# Nanobody mutations at a tryptophan site on a HocA family protein

A tryptophan on a helix, near a second one in a loop, marks the site studied here on a bacterial Immunity 26/phosphotriesterase HocA family protein. All structures and binding outcomes below are computed predictions, not measurements.

Target: MKKKQKKVVGDIVQIELADGSLCFGRVLNSPLMAFYDLNTTKTPPFEEIINQPILFKVWLMDYAVTSGHWKIIHHADLEEDLQVDVDFYKQDLISKKLFIHRGSNELPATYEQCANLECAAVWDPVHIEDRLRDHYLGLPNKWVESLRIKR

Starting nanobody: EVQLVESGGGLVQPGGSLRLSCAASGRTYDLFAMAWFRQAPGQEREFVAGIVLLRGETLYADSVRGRFTNSRDNSKNTLYLQMNSLRAEDTAVYYCAASDDLDDDRIFSTSLYTYWGQGTLVTVSS

Co-folded model of the target and the binder:
């Protein structure tokens, strides 16, 4: 049974993938999580983790960390560049109209404005684990595909 | 690999309410969408309400918008359909359906959905 955890902005989490390898995330301002471009067989020092590029940032269900599923392994004050707001896109599935979600606002938007944004969706940890594994196998991820802009 | 079981159907007066439940089991994390369809005698199955699971977006047929509410209980892995202000034309067998297909363009179509429950009868009659 995994122990419940209180997550704090700046916490570093260890993510075990299905093949037993490890990836790492960083707790940002709720509900954001950042995921590092690092896949290892053993836990490196935290300095090595936080110096890696960010692969992606998404909204994440709190239970990924608070349930103890992803173990908190270290804490560091959050870097200034990780404290900035992240834009997301939304798309009405009937009309196909696009919007940018920015803070508490939703603004009409074009495809070009949304093309490089993540979808405003809240991810479950199992789907993040699948996304990370697909990334390192060089495979497309079906959850990312399901959130593509529809034209 | 996914099983769906509906419950909550019954006889109700016009203007009344019912709450349908759909218990999902198996590999439910592989699902992209779940929906309620209904079928009256001599009719084809028609879309009632749906949810796109990762987006959390709920969609409704025009005939039920404002009267029916779709919701999900993740702790019980259950989809609910709260039906208020029921009318005689709501009489049908209600089916829960689920899809592991990512084709959003067919979300209103039975062809998107791989998994189906057995159905639960709702009768609206005085």

Numbering is sequential along each chain, with no antibody scheme, and all mutations are in the nanobody. Initially, its CDR2 lay against the target's W123, W143, L147, L93 and I94, while CDR1 reached V126, H127, K142 and S146. CDR3 met K96, I94, S146 and K150.

## L31I+L54V

The bottom line on L31I+L54V was much poorer predicted binding. In CDR1, L31 had only grazed the target's W143, whereas L54 in CDR2 had nestled against W123, W143 and L147. The mutant could not be placed reliably. Valine may have been too short for that hydrophobic cluster, though L31I could have contributed.

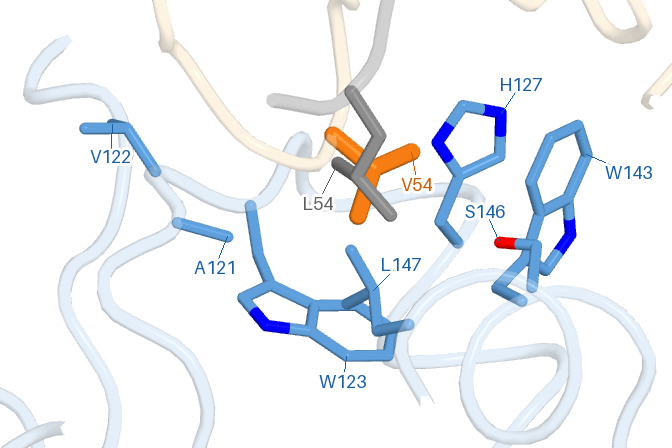
L54V near the target's W123, W143 and L147, with the old side chain gray, the new one orange and target residues blue. These views use one predicted model apiece and draw its polar contacts as dashes; only those that persist from model to model count as bonds in the text.

## D30R

With the starting design as the baseline, D30R lowered predicted affinity. D30 in CDR1 had formed a salt bridge with the target's K142. The mutant's pose was uncertain, but arginine beside that lysine would plausibly be repelled.

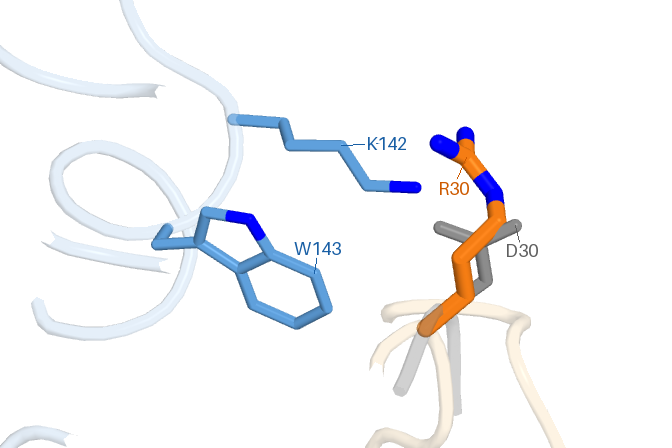
D30R with the target's K142 and W143.

## Y29V+L54D

In the model, Y29V+L54D appeared to compromise binding severely. Y29 in CDR1 had rested on the target's V126 and made a backbone hydrogen bond to H127. No dependable pose emerged. Burying aspartate among the tryptophans around L54 would be costly, but the mutations were not separated.

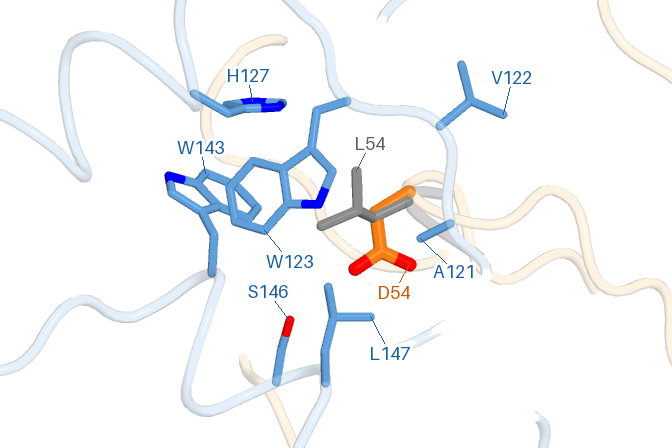
L54D laid onto the earlier design's pose, near the target's W123, W143 and L147.

## Y29I+F32W

Y29I+F32W came down to poorer predicted binding. It replaced the tyrosine on the target's V126 and enlarged the CDR1 ring on S146. Tryptophan may have crowded that helix, but without a trustworthy pose the cause stayed open.

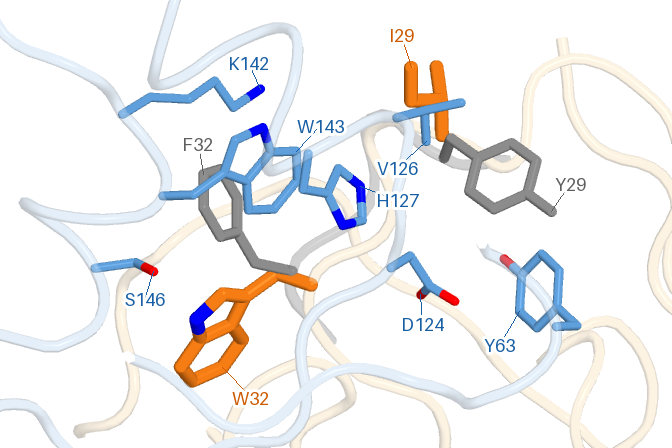
Y29I+F32W with the target's V126, H127, W143 and S146.

## E57Q

Relative to the starting design, E57Q raised predicted affinity. E57 in CDR2 had lain against the target's L93, close to the like-charged D92. Glutamine kept the L93 contact and hydrogen-bonded to its backbone, while L54 gained contact with A121 and R55 with C119. Relief of charge repulsion was the likely benefit, and E57Q was carried forward.

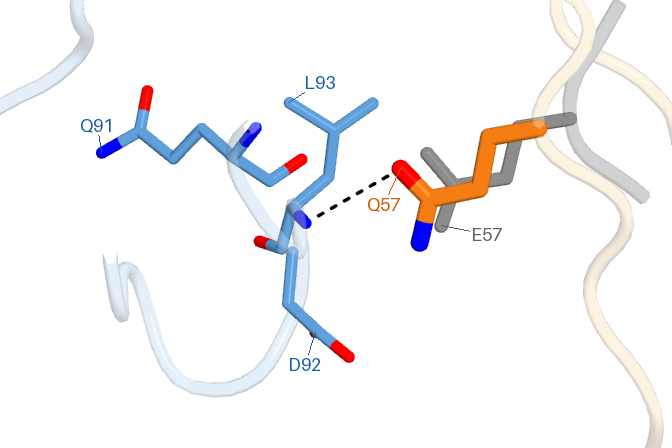
E57Q with the target's Q91, D92 and L93.

## Y29S+L54M

By the prediction, Y29S+L54M appeared to boost binding. Serine kept the backbone hydrogen bond to the target's H127 but gave up tyrosine's packing and its hydrogen bond to D130. M54 lost A121, held W123, W143 and L147, and added a backbone-to-backbone hydrogen bond with V122. The binder's F32 gained K142 and W143, while D30 lost its salt bridge. Flexible methionine may have let the loop settle better, though neither mutation was isolated. Both were kept.

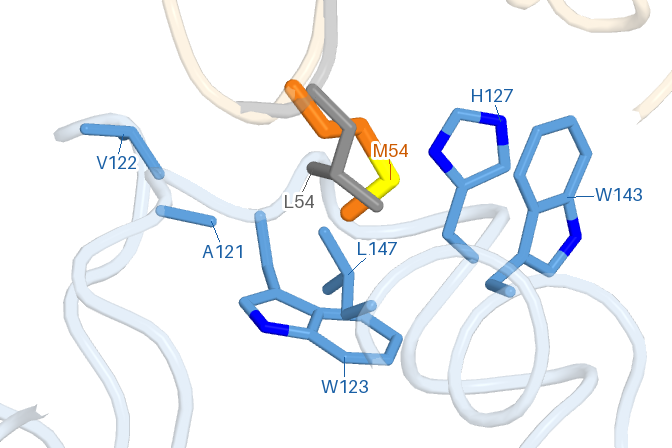
L54M with the target's V122, W123, W143 and L147.

## D30N+L31E

The net result of D30N+L31E was far poorer predicted binding. Both CDR1 positions had been only marginally in contact. N30 brushed the target's H127 and W143, and E31 found no lasting partner. The binder's L102 picked up K142, but F32 lost K142 and W143, suggesting a disturbed CDR1.

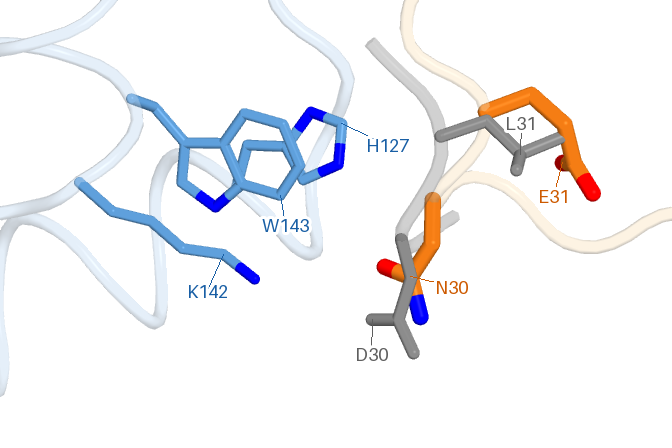
D30N+L31E with the target's H127, K142 and W143.

## L102F+D104S

Against the best design so far, L102F+D104S increased predicted affinity. In CDR3, L102 had touched the target's S146, and the larger phenylalanine also reached L93 and K150. D104 had by then formed a salt bridge with K150, which serine traded for glancing contacts. Broader packing may have outweighed that loss. The pair was carried forward.

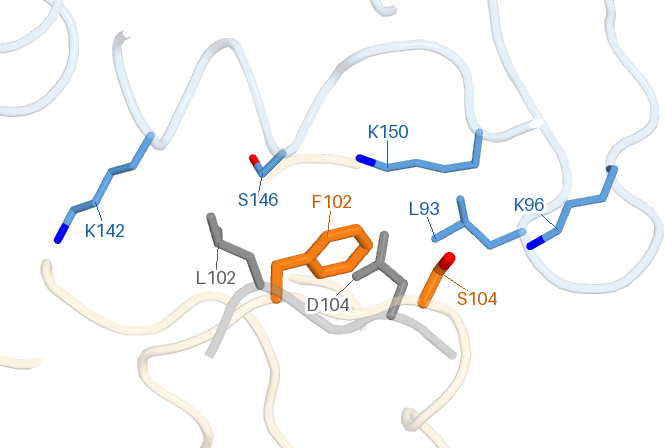
L102F+D104S with the target's L93, S146 and K150.

## L31V+R55K

As modelled, L31V+R55K appeared to weaken binding. V31, like leucine, only skimmed the target's W143. R55 in CDR2 had lain along L93, C119 and L147 and hydrogen-bonded to the backbones of S146 and R148, despite the positive K150 nearby. Lysine retained just C119 and L147. The binder's F32 also lost K142 and W143, and Q57 its hydrogen bond, so the cost may have been spread across both loops.

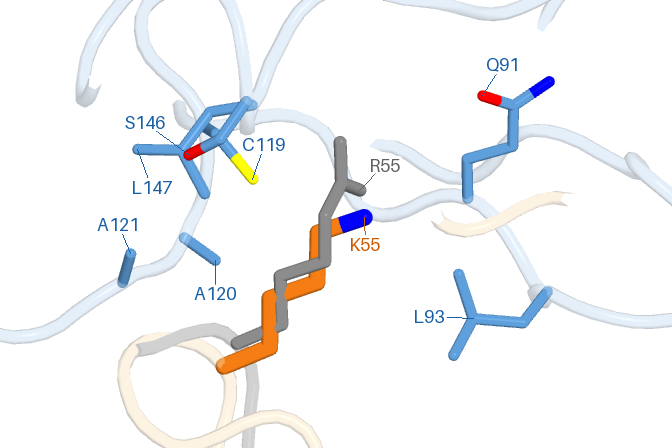
R55K with the target's L93, C119, S146 and L147.

## V52S+M54G

For V52S+M54G, the upshot was much poorer predicted binding. These CDR2 mutations removed valine's hydrophobic contact with the target's L93 and the whole side chain lying against W123, W143 and L147. No reliable pose remained, consistent with the loss of nonpolar anchors.

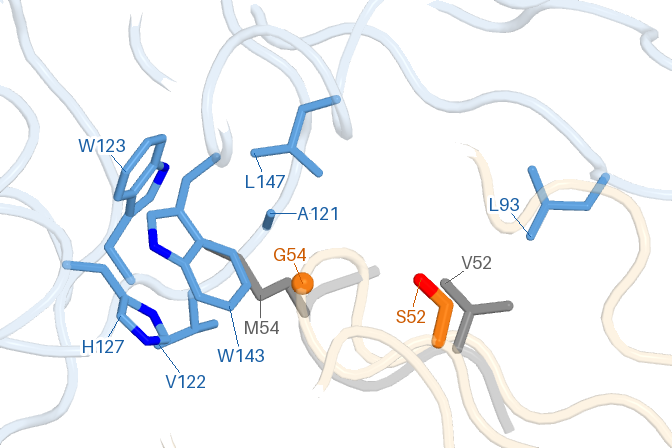
V52S+M54G with the target's L93, W123, W143 and L147.

## M54L+Q57E

Taking the best design so far as the baseline, M54L+Q57E reduced predicted affinity. Restored leucine still packed into the tryptophan cluster but lacked the hydrogen bond with the target's V122. Glutamate kept the bond to L93's backbone while bringing negative charge back beside D92, which supported the charge explanation for E57Q.

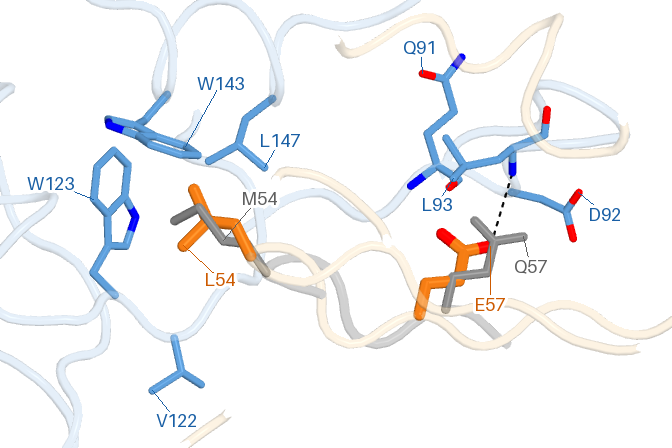
M54L+Q57E with the target's D92, L93, V122, W123 and W143.

## R55T

In the calculation, R55T appeared to be neutral. Threonine lost arginine's hydrogen bonds and only lightly touched the target's C119, A120, A121 and L147. The binder's V52 left L93, while Q57 gained a hydrogen bond to Q91's backbone. That bond and the removal of charge near K150 may have offset the losses. Arginine was thus replaceable, but it stayed.

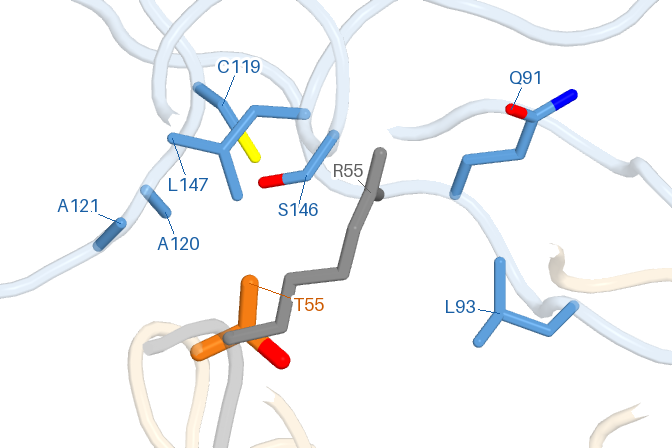
R55T with the target's C119, A120, A121 and L147.

## F32L+D105F

The bottom line on F32L+D105F was sharply poorer predicted binding. L32 retained phenylalanine's contacts with the target's K142, W143 and S146. In CDR3, D105 had formed a salt bridge with K96, whereas F105 merely grazed R151. The binder's S104 gained a hydrogen bond to K96, and F102 left S146. The lost charge pair was a likely cause, though leucine's smaller surface may also have mattered.

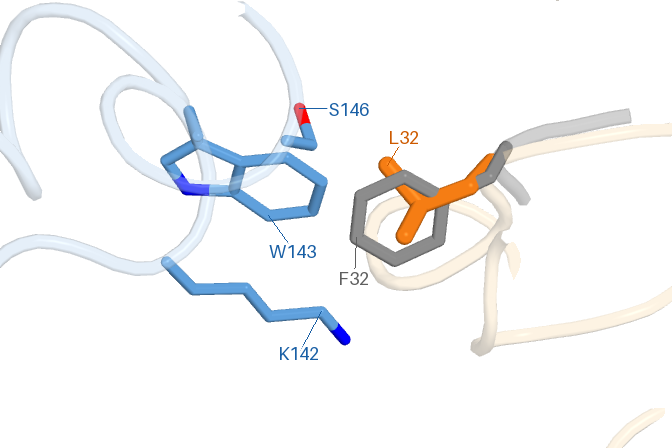
F32L with the target's K142, W143 and S146.

## R55Q+D105S

Compared with the best design so far, R55Q+D105S lowered predicted affinity. Q55 kept only the target's C119 and L147, and S105 had no stable contact. The binder's F32 lost its packing as F102 took over K142 and W143. Since R55T had been tolerated, suspicion again fell on the missing K96 salt bridge.

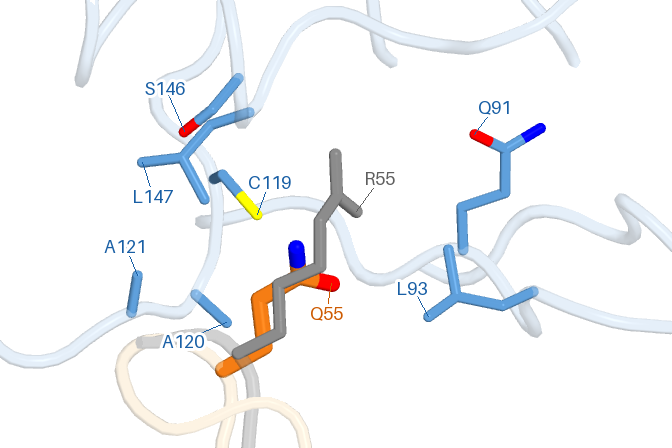
R55Q with the target's L93, C119 and L147.

## L31F+I107L

According to the model, L31F+I107L appeared to strengthen binding. F31 touched the target's W143 as lightly as leucine had, so contacts revealed no role for it. In CDR3, I107 had scarcely reached L93, whereas leucine packed against it, perhaps because it branches farther from the backbone. Both mutations were kept.

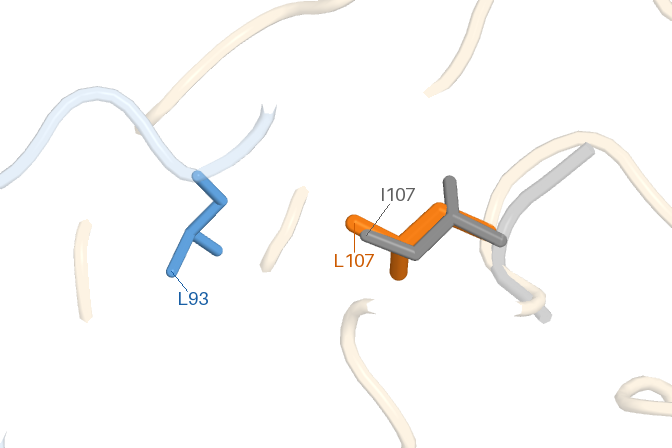
I107L with the target's L93.

## R55M+F102L

R55M+F102L amounted to far poorer predicted binding. Methionine preserved arginine's packing on the target's L93, C119 and L147, but not its hydrogen bonds. L102 retained only S146, losing L93 and K150, and the binder's L107 also left L93. Given the neutral R55T result, thinner CDR3 packing seemed the likelier cause.

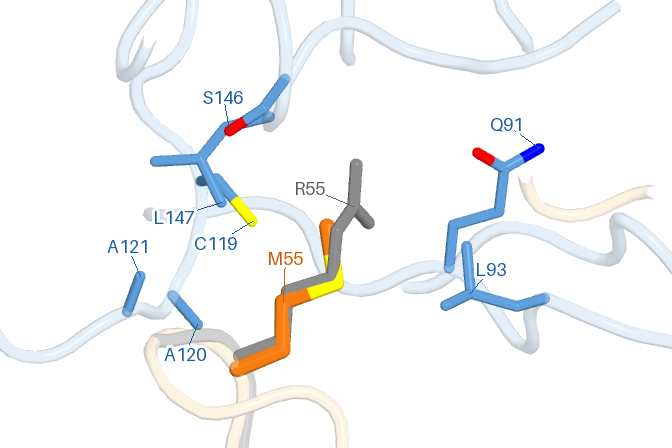
R55M with the target's L93, C119 and L147.

## The resulting design

The best design overall carried Y29S+L31F+L54M+E57Q+L102F+D104S+I107L. Its predicted binding was far better than the starting nanobody's, and its interface was modelled with confidence.

Final sequence: EVQLVESGGGLVQPGGSLRLSCAASGRTSDFFAMAWFRQAPGQEREFVAGIVLMRGQTLYADSVRGRFTNSRDNSKNTLYLQMNSLRAEDTAVYYCAASDDFDSDRLFSTSLYTYWGQGTLVTVSS

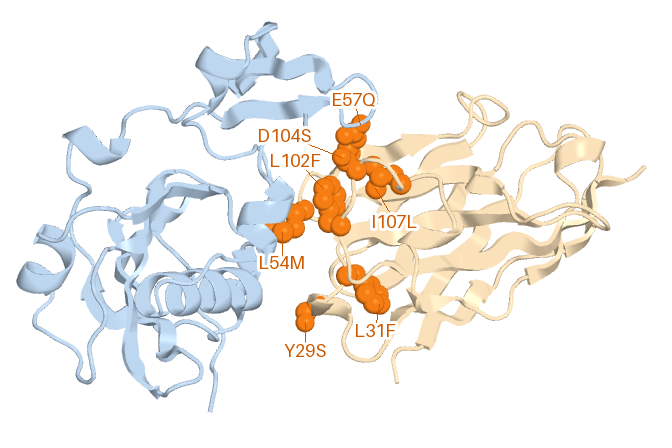
The final complex, with the target pale blue, the binder pale orange and side chains differing from the start as orange spheres.

## What the target wants

The predictions favored nonpolar coverage of two target patches. At W123, W143 and L147, binder position 54 did best with methionine, with F32 alongside on the helix. Around L93 and I94, the favored binder residues were V52, L59, F102, L107 and F108, with an aromatic ring at 102 apparently preferable to leucine.

At the edges, the predictions favored neutral Q57 beside the target's D92 and acidic D105 opposite K96. Position 29 kept its backbone bond to H127 with only serine, and position 55 accepted arginine or threonine.

The clearest things to avoid were negative charge at 57 and arginine at 30, each supported by a single mutation. Paired mutations also argued, less directly, against short or charged residues at 54, glutamate at 31 and loss of the aspartate at 105.